# Mutating a minibinder against a mimosoid DRBM domain

A tyrosine on one of the target's helices, flanked by aliphatic and charged side chains, marked the site studied here. The target was a DRBM domain-containing protein from the mimosoid clade, and the binder a helical protein of 70 residues. All structures were computed, and every verdict on binding came from a prediction about the interface rather than a measurement.

Target sequence: MHKNRLQEHAQRFHMPRPIYQAVKSGLAHAPQYRSAVSVGGKSYTSENVFPNRGASEQDVAKLALKHLTTGVKDEGLSLILEGSTSFKSILNDYAKKMNLEITYNTVPQEGRAGFESSLNFNGKHYIGDPRKTKNEAEQSAACAAVLSNLESFSV

Starting binder: SKEEEEAVKLFEEILKELRKAIKEKDKSAFLFYLLHFAMSMKNAKISEEVREEYIEKLIEVLKEFMEVFN

Predicted structure:
């Protein structure tokens, strides 16, 4: 299950196949297995022990796959963030398409030049970083909302 | 189930739009449909197996995105 999925991930990403190693400990009639897997130039070790080798290998495969998919997600998001992305436009267009409530509350920072924006989107509240203009503050709040909602299927 | 089949159909449509955005080199469209996928997945009544399957498909699309834009 997870071993098959890790194998498929390695093939899709042009990595050598995963290589497993297990360590057996405990008594002969109550063995404990802990597995490691080497894949993508890294080694992962299960935090748990199991009564059989197969279960320990499935567990470490799950851990490795979670780590690798998190890496792909983070790299992908970094590329998206590099450009001149209008998160406010994207979030507003999505809210309109899906008929979701969206409201910005943008106020001057007390005692400072600049603005801070908060955003209610789809029943949740998001706060952006302070910025020099109202629009930039609202872009920051929208960015926080977009990134938070993209974590809904984070590994 | 019928709800699961409808969700899968929606996921497949969104994955198609994500790949189209990659082909057209449109980062804004890609982000829009990435958000749409995430929101649809959150609300879907689907099995853990189907959820894992479509997360893997999304990760493949993100790899394709990174190859084109990096």
């Amino acid at each position: 299950m997870h071993k098959n999925r890790l194998q498929e991930h390695a093939q899709r990403f042009h990595m050598p196949r995963p290589i497993y190693q297990a360590v057996k400990s405990g008594l002969a009639h109550a063995p404990q297995y802990r597995s490691a897997v080497s894949v993508g130039g890294k080694s992962y070790t299960s935090e748990n022990v199991f009564p059989n080798r197969g279960a320990s290998e499935q567990d470490v495969a799950k851990l490795a796959l979670k780590h690798l998919t998190t890496g792909v997600k983070d790299e992908g998001l970094s590329l998206i963030l590099e450009g001149s992305t209008s998160f406010k436009s994207i979030l507003n267009d999505y809210a309109k398409k899906m008929n979701l409530e969206i409201t910005y509350n943008t106020v001057p920072q007390e005692g400072r030049a600049g603005f801070e924006s908060s955003l209610n989107f789809n029943g949740k509240h998001y706060i952006g970083d302070p910025r020099k203009t109202k629009n930039e503050a609202e872009q920051s709040a929208a960015c926080a909302a977009v990134l938070s909602n993209l974590e809904s299927f984070s590994v | 189930s019928k709800e699961e089949e409808e969700a899968v159909k929606l996921f497949e449509e969104i994955l198609k739009e994500l790949r189209k955005a990659i082909k057209e080199k449109d980062k804004s469209a890609f982000l829009f449909y990435l958000l749409h996928f995430a929101m649809s997945m959150k609300n879907a009544k689907i099995s853990e197996e189907v959820r894992e399957e479509y997360i893997e498909k999304l990760i493949e699309v993100l790899k394709e995105f990174m190859e084109v834009f990096n």

Initially, the binder's second helix lay against target Ile80, Ile90, Tyr94 and Leu150. Its third helix ran past target Arg5, Arg12, Phe13 and the stretch from Thr69 to Ile80, and both helices touched target Phe153. Each step mutated the binder and was compared with the working design, the best found up to that point.

## Step 1

Phe32→Asn + Tyr33→Asp ranked far worse than the starting design. The Phe32 ring had rested on target Ile90, Asp93, Tyr94 and Lys97, whereas asparagine made only a hydrogen bond to the Ile90 backbone. Position 33 hardly reached target Lys97 in either form, so the lost ring was the likelier cause.

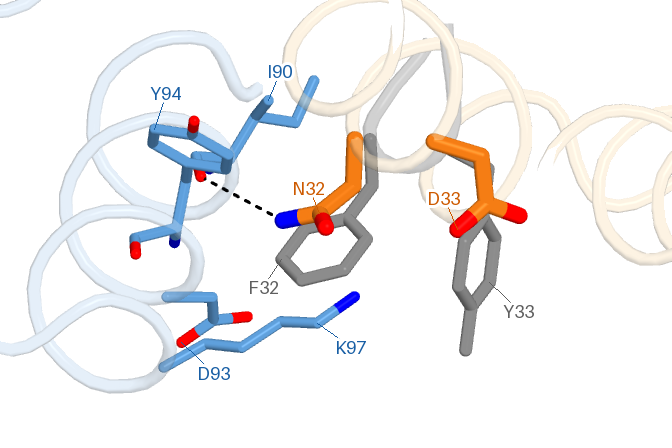
Phe32→Asn + Tyr33→Asp near target Ile90, Tyr94 and Lys97, with old side chains gray, new ones orange and target residues blue. The close-ups each come from a single predicted structure, whose polar contacts are dashed; the text goes by what most predictions agree on, which may be fewer bonds.

## Step 2

Glu56→Leu + Lys63→Gly came out ahead in the prediction and became the working design. Glu56 had formed a salt bridge with target Arg5 but sat near the like charge of target Glu8. Leucine removed that repulsion and lay against target Arg5, Leu65 and Val155. Gly63 gave up the lysine's contact with target Phe13 and its hydrogen bond to the Arg12 backbone. The new nonpolar packing plausibly outweighed these losses, although neither mutation was tested alone.

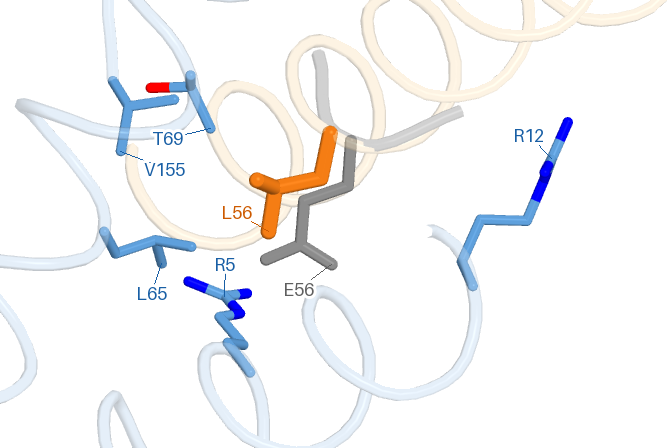
Glu56→Leu among target Arg5, Leu65 and Val155.

## Step 3

Leu10→Lys + Ser28→Asn + Glu49→Asp left the ranking essentially unchanged and was not kept. Position 10 stayed clear of the target. Asn28 settled against target Ile90, and Asp49 touched target Met1 while retaining a backbone hydrogen bond to Arg5. These added contacts brought no evident benefit.

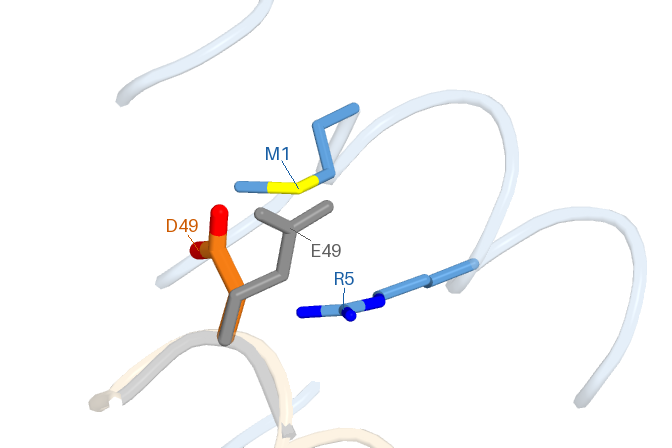
Glu49→Asp beside target Met1 and Arg5.

## Step 4

With Leu31→Gln + Ile55→Phe + Glu67→Gln, the binder was far less likely to bind, by the model. Leu31 had filled a hydrophobic patch of target Ile80, Phe87 and Ile90; glutamine hydrogen-bonded to the Ile80 backbone but lost Phe87. Phe55 added target Thr69 to its contacts, and Gln67 forfeited a salt bridge with target Arg12. A polar amide in the greasy patch was a likely, though unisolated, cost.

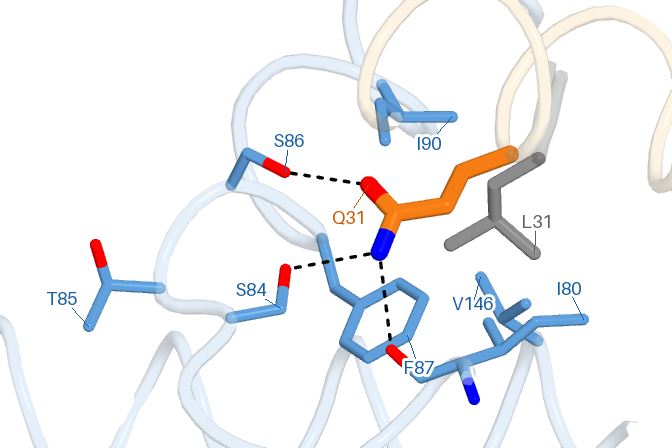
Leu31→Gln against target Ile80, Phe87 and Ile90.

## Step 5

Met39→Phe + Leu62→Gln ranked worse. Phenylalanine kept the methionine's partners, target Tyr94, Phe121 and Asn149, while Gln62 gained hydrogen bonds to the target backbone at Gly71 and Lys73. Elsewhere some packing was gained, but binder Ala38 left target Leu150 and binder Glu52 lost its hydrogen bond to target His2. The local contacts did not explain the decline.

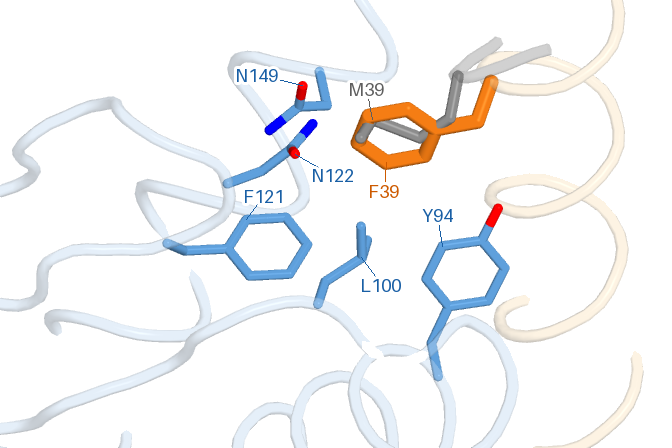
Met39→Phe beside target Tyr94, Phe121 and Asn149.

## Step 6

Leu35→Ser + Glu60→Arg + Asn70→Tyr fell far behind in the prediction, and the model could not place the binder reliably. Leu35 had leaned on target Tyr94, Glu60 had paired with target Arg12, and Asn70 had only grazed target Leu79. Serine presumably left the tyrosine poorly covered, while arginine would have turned an attraction into a repulsion.

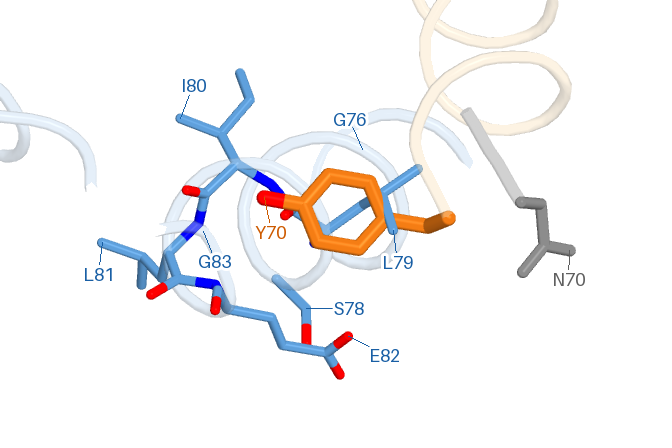
Asn70→Tyr near target Leu79 and Ile80, with the variant laid onto the earlier design's pose.

## Step 7

Leu31→Phe + His36→Pro also ranked far worse, with no dependable binding geometry. His36 had hydrogen-bonded to target Tyr94 and touched Met98. Proline could not supply that bond and tends to disrupt a helix. Phenylalanine may have been too bulky for the patch at target Ile80, Phe87 and Ile90, but its effect could not be separated from the proline's.

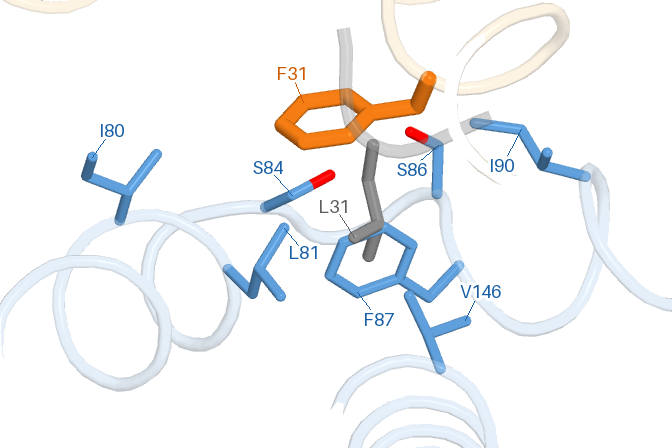
Leu31→Phe near target Ile80, Phe87 and Ile90.

## Step 8

Glu52→Trp + Phe69→Leu finished level with the working design, which was retained. Tryptophan gave up a hydrogen bond to target His2 and a salt bridge with Arg5, but spread across both residues and target Lys62, Leu65, Lys66 and Val155. Binder Glu49 took over the salt bridge, which may have compensated. Leu69 lost only a faint contact with target Leu79.

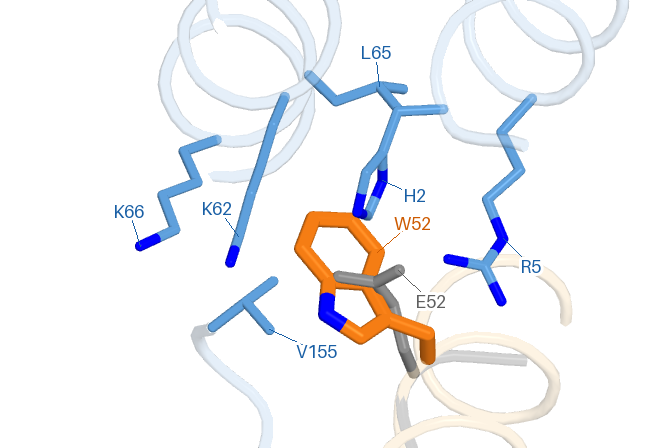
Glu52→Trp against target His2, Arg5, Lys62, Leu65, Lys66 and Val155.

## Step 9

His36→Arg + Ala38→Met + Gly63→Ile came out far behind in the prediction. Arg36 still touched target Tyr94 but lacked the histidine's hydrogen bond and its contact with Met98. Met38 met the same target residues as alanine, Leu150 and Phe153, and Ile63 reached target Phe13 and Val72. Either the lost bond or crowding by the larger side chains could have been responsible.

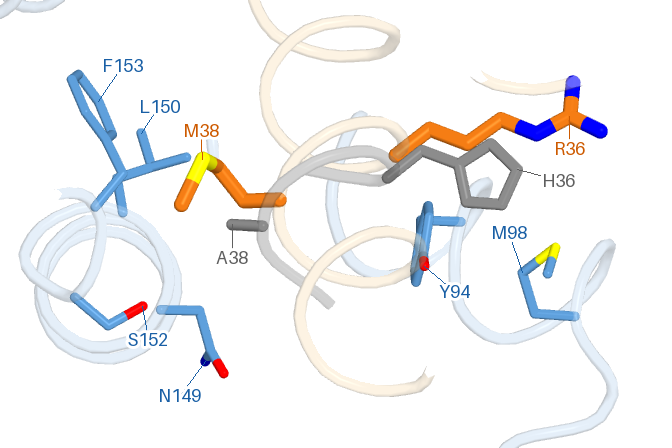
His36→Arg + Ala38→Met with target Tyr94, Met98, Leu150 and Phe153.

## Step 10

By the model, Glu52→Arg + Ile55→Arg + Leu56→Gln made the binder less likely to bind. Arg52 lost steady contact with the target, perhaps repelled by target Arg5. Arg55 replaced packing on target Phe153, Ser154 and Val155 with hydrogen bonds to the backbone there, and Gln56 lost the leucine's hold on target Leu65 and Val155. Polar groups appeared to be poor substitutes for this nonpolar packing.

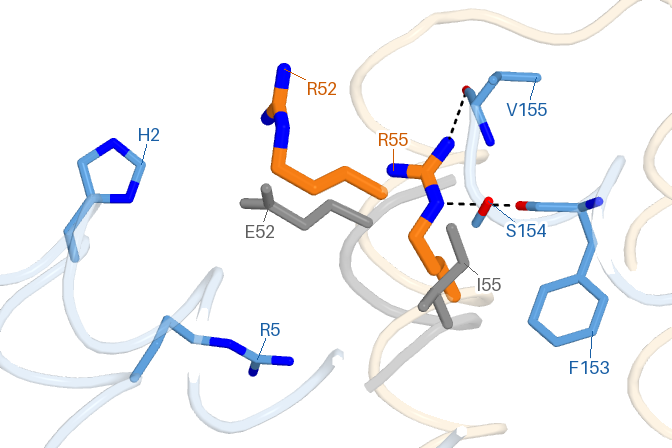
Ile55→Arg + Glu52→Arg near target His2, Arg5, Phe153 and Val155.

## Step 11

Leu56→Met + Ile59→Val + Leu62→Gln ranked below the working design. Met56 lay on target His9 and Phe13, away from the leucine's partners. Valine, one carbon shorter than isoleucine, lost target Phe13, Thr69 and Val72, while Gln62 again bonded to the target's Lys73 backbone. The third helix seemed to have been dislodged, since binder Glu52 and Ile55 also shed contacts.

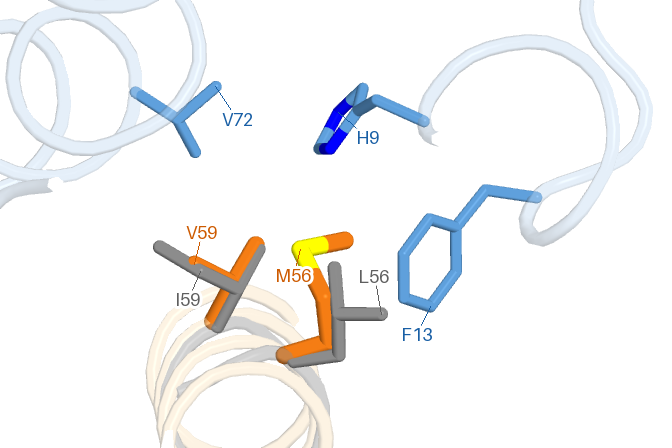
Leu56→Met + Ile59→Val near target His9, Phe13 and Val72, with the old binder laid onto the new pose.

## Step 12

Glu52→Asp + Leu58→Met + Phe65→Met made no appreciable difference to the ranking and was set aside. The shorter acid kept the salt bridge with target Arg5 but lost His2 and Val155. Met58 still touched target Phe153, and Met65 retained target Leu79 while trading Ile80 for Gly76. Preserving charge and hydrophobic character was apparently sufficient here.

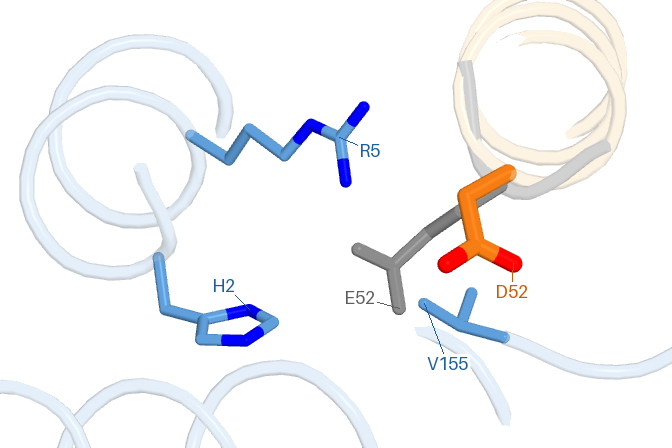
Glu52→Asp near target His2, Arg5 and Val155.

## Step 13

For Leu34→Ala + Met66→Ile, the prediction was again a tie, and the working design stood. Alanine largely withdrew from target Leu150, while isoleucine added target Val72 to the methionine's contacts with Glu75, Gly76 and Leu79. Either both changes were minor or they offset each other.

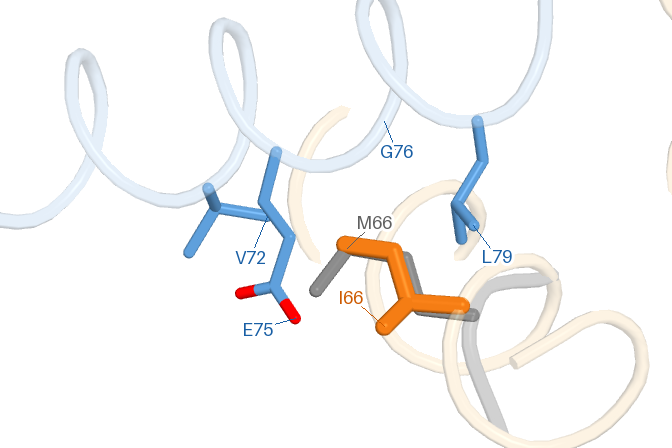
Met66→Ile against target Val72, Glu75, Gly76 and Leu79.

## Step 14

Phe32→His + Glu52→Gln + Leu56→Val ranked far worse. Histidine, although aromatic, lost the phenylalanine's contacts with target Asp93, Tyr94 and Lys97. Gln52 no longer bonded to target His2 or Arg5, and Val56 fell short of target Leu65 and Val155. Both helices thus lost contacts, and the result at position 32 echoed the polar substitution in step 1.

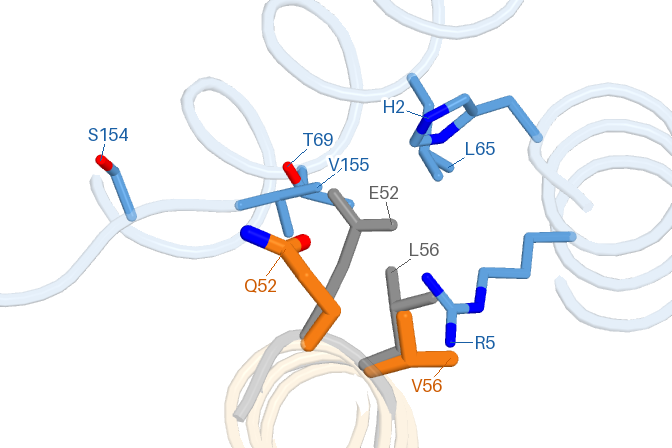
Glu52→Gln + Leu56→Val near target His2, Arg5, Leu65 and Val155.

## Step 15

Leu31→Pro + Phe32→Asn + Met39→Gln was far less likely to bind, by the model, and its position on the target was uncertain. The original side chains had together covered target Ile80, Phe87, Ile90, Tyr94 and Phe121. Two polar amides and a helix-breaking proline probably dismantled much of this hydrophobic face.

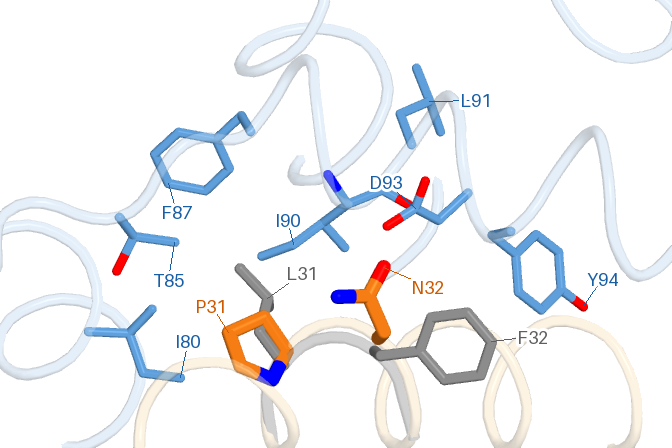
Leu31→Pro + Phe32→Asn near target Ile80, Phe87, Ile90 and Tyr94, with the variant laid onto the earlier design's pose.

## Step 16

Leu62→Met + Glu64→Ala ranked about the same as the working design and was not adopted. Methionine reached target Val72 and Gly76, where leucine had made little contact, and alanine removed a salt bridge with target Arg12. That bridge seemed dispensable, unless the added packing masked its loss.

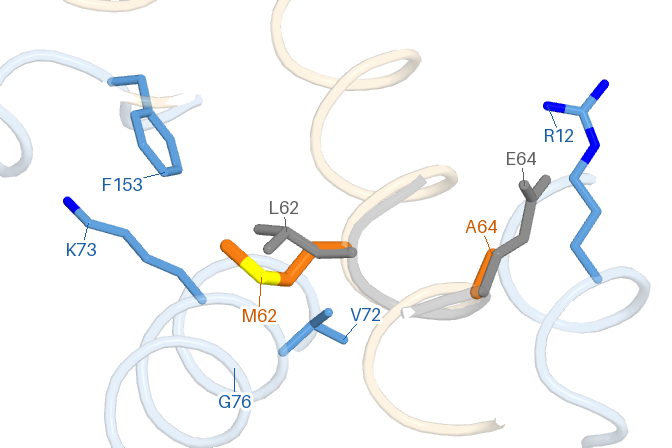
Leu62→Met + Glu64→Ala with target Arg12, Val72 and Gly76.

## Step 17

Tyr33→Arg + Lys42→Glu + Glu67→Gly came out neither ahead nor behind in the prediction and was dropped. Arg33 sat near the like charge of target Lys97, Glu42 loosened a contact with target Ser152, and Gly67 abandoned another salt bridge with target Arg12. Such tolerance suggested that these charges mattered little.

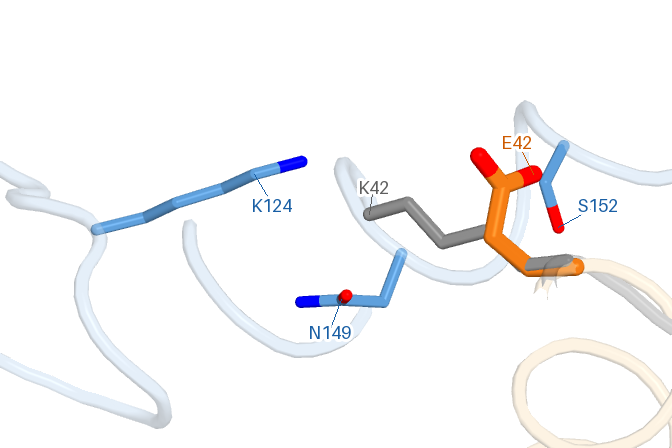
Lys42→Glu near target Lys124, Asn149 and Ser152.

## Step 18

Leu34→Phe + Leu35→Tyr + His36→Glu ranked far worse and yielded no trustworthy pose. The two leucines had fitted against target Leu150 and Tyr94, where larger rings may have lacked room. Glutamate also removed the histidine that had bonded to target Tyr94, as in steps 7 and 9.

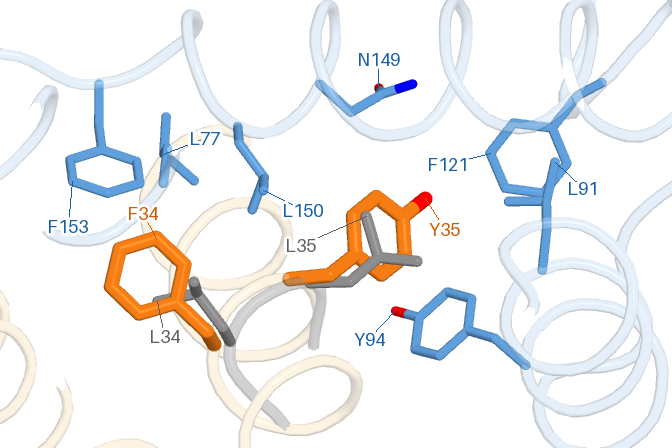
Leu35→Tyr + Leu34→Phe near target Tyr94, Leu150 and Phe153, with the variant laid onto the earlier design's pose.

## Step 19

Lys27→Val + Leu58→Val + Met66→Ile ranked better and became the working design. Lys27 had only brushed the target, whereas valine rested on target Ile80. Val58 kept target Phe153, which binder Phe37 now also touched, and Ile66 again added target Val72. Binder Arg51 gained hydrogen bonds to the backbone of target Ser152 and Ser154, though binder Glu52 and Ile55 lost some packing. Ile66 and these Arg51 bonds had each appeared in tied variants, so the valines were plausible contributors, but no mutation was isolated.

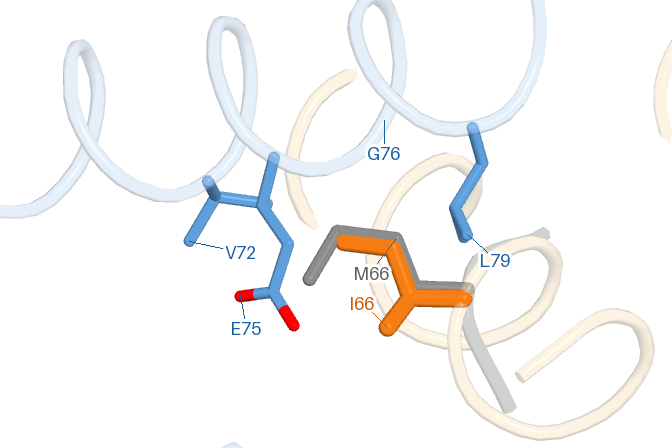
Met66→Ile beside target Val72, Glu75, Gly76 and Leu79.

## The resulting design and the target's preferences

The design from step 19 was the best overall, ranking above the start with a confidently predicted interface. It carried Lys27→Val + Glu56→Leu + Leu58→Val + Lys63→Gly + Met66→Ile.

Final binder: SKEEEEAVKLFEEILKELRKAIKEKDVSAFLFYLLHFAMSMKNAKISEEVREEYILKVIEVLGEFIEVFN

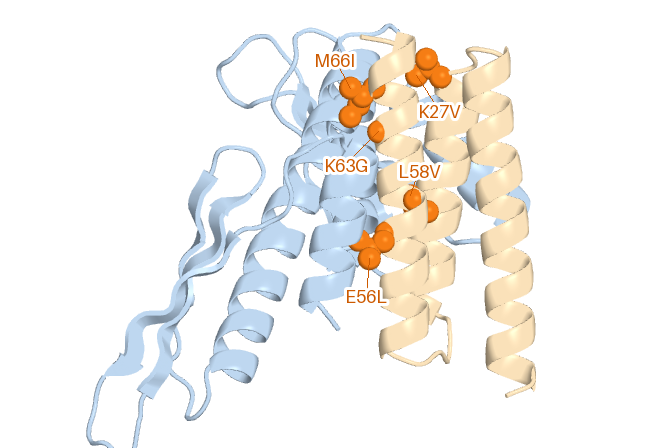
The final complex, with the target pale blue, the binder pale orange and side chains that differ from the start as orange spheres.

Because mutations came in groups, each positional preference remained an inference. On the binder's second helix, the predictions favored Leu31 in the target's Ile80, Phe87 and Ile90 patch, and Phe32, Leu35, His36 and Met39 around target Tyr94, with the histidine supplying a hydrogen bond. Every variant that altered one of these five ranked worse. Val27 extended this nonpolar face over target Ile80.

On the third helix, the predictions favored medium-sized aliphatic side chains: Ile55 and Val58 on target Phe153, Leu56 on target Arg5 and Leu65, Ile59 on target Phe13, Thr69 and Val72, and Ile66 on target Val72 and Leu79. Position 52 accepted an acid or a broad ring near target Arg5, and binder Glu60 paired with target Arg12, while the acids at 64 and 67 seemed expendable.

The changes to avoid, by the model, were polar groups at binder positions 31, 32, 35, 55, 56 and 62, prolines or added bulk in the contact face of the second helix, shorter side chains at 56 and 59, and positive charges facing the target's arginines.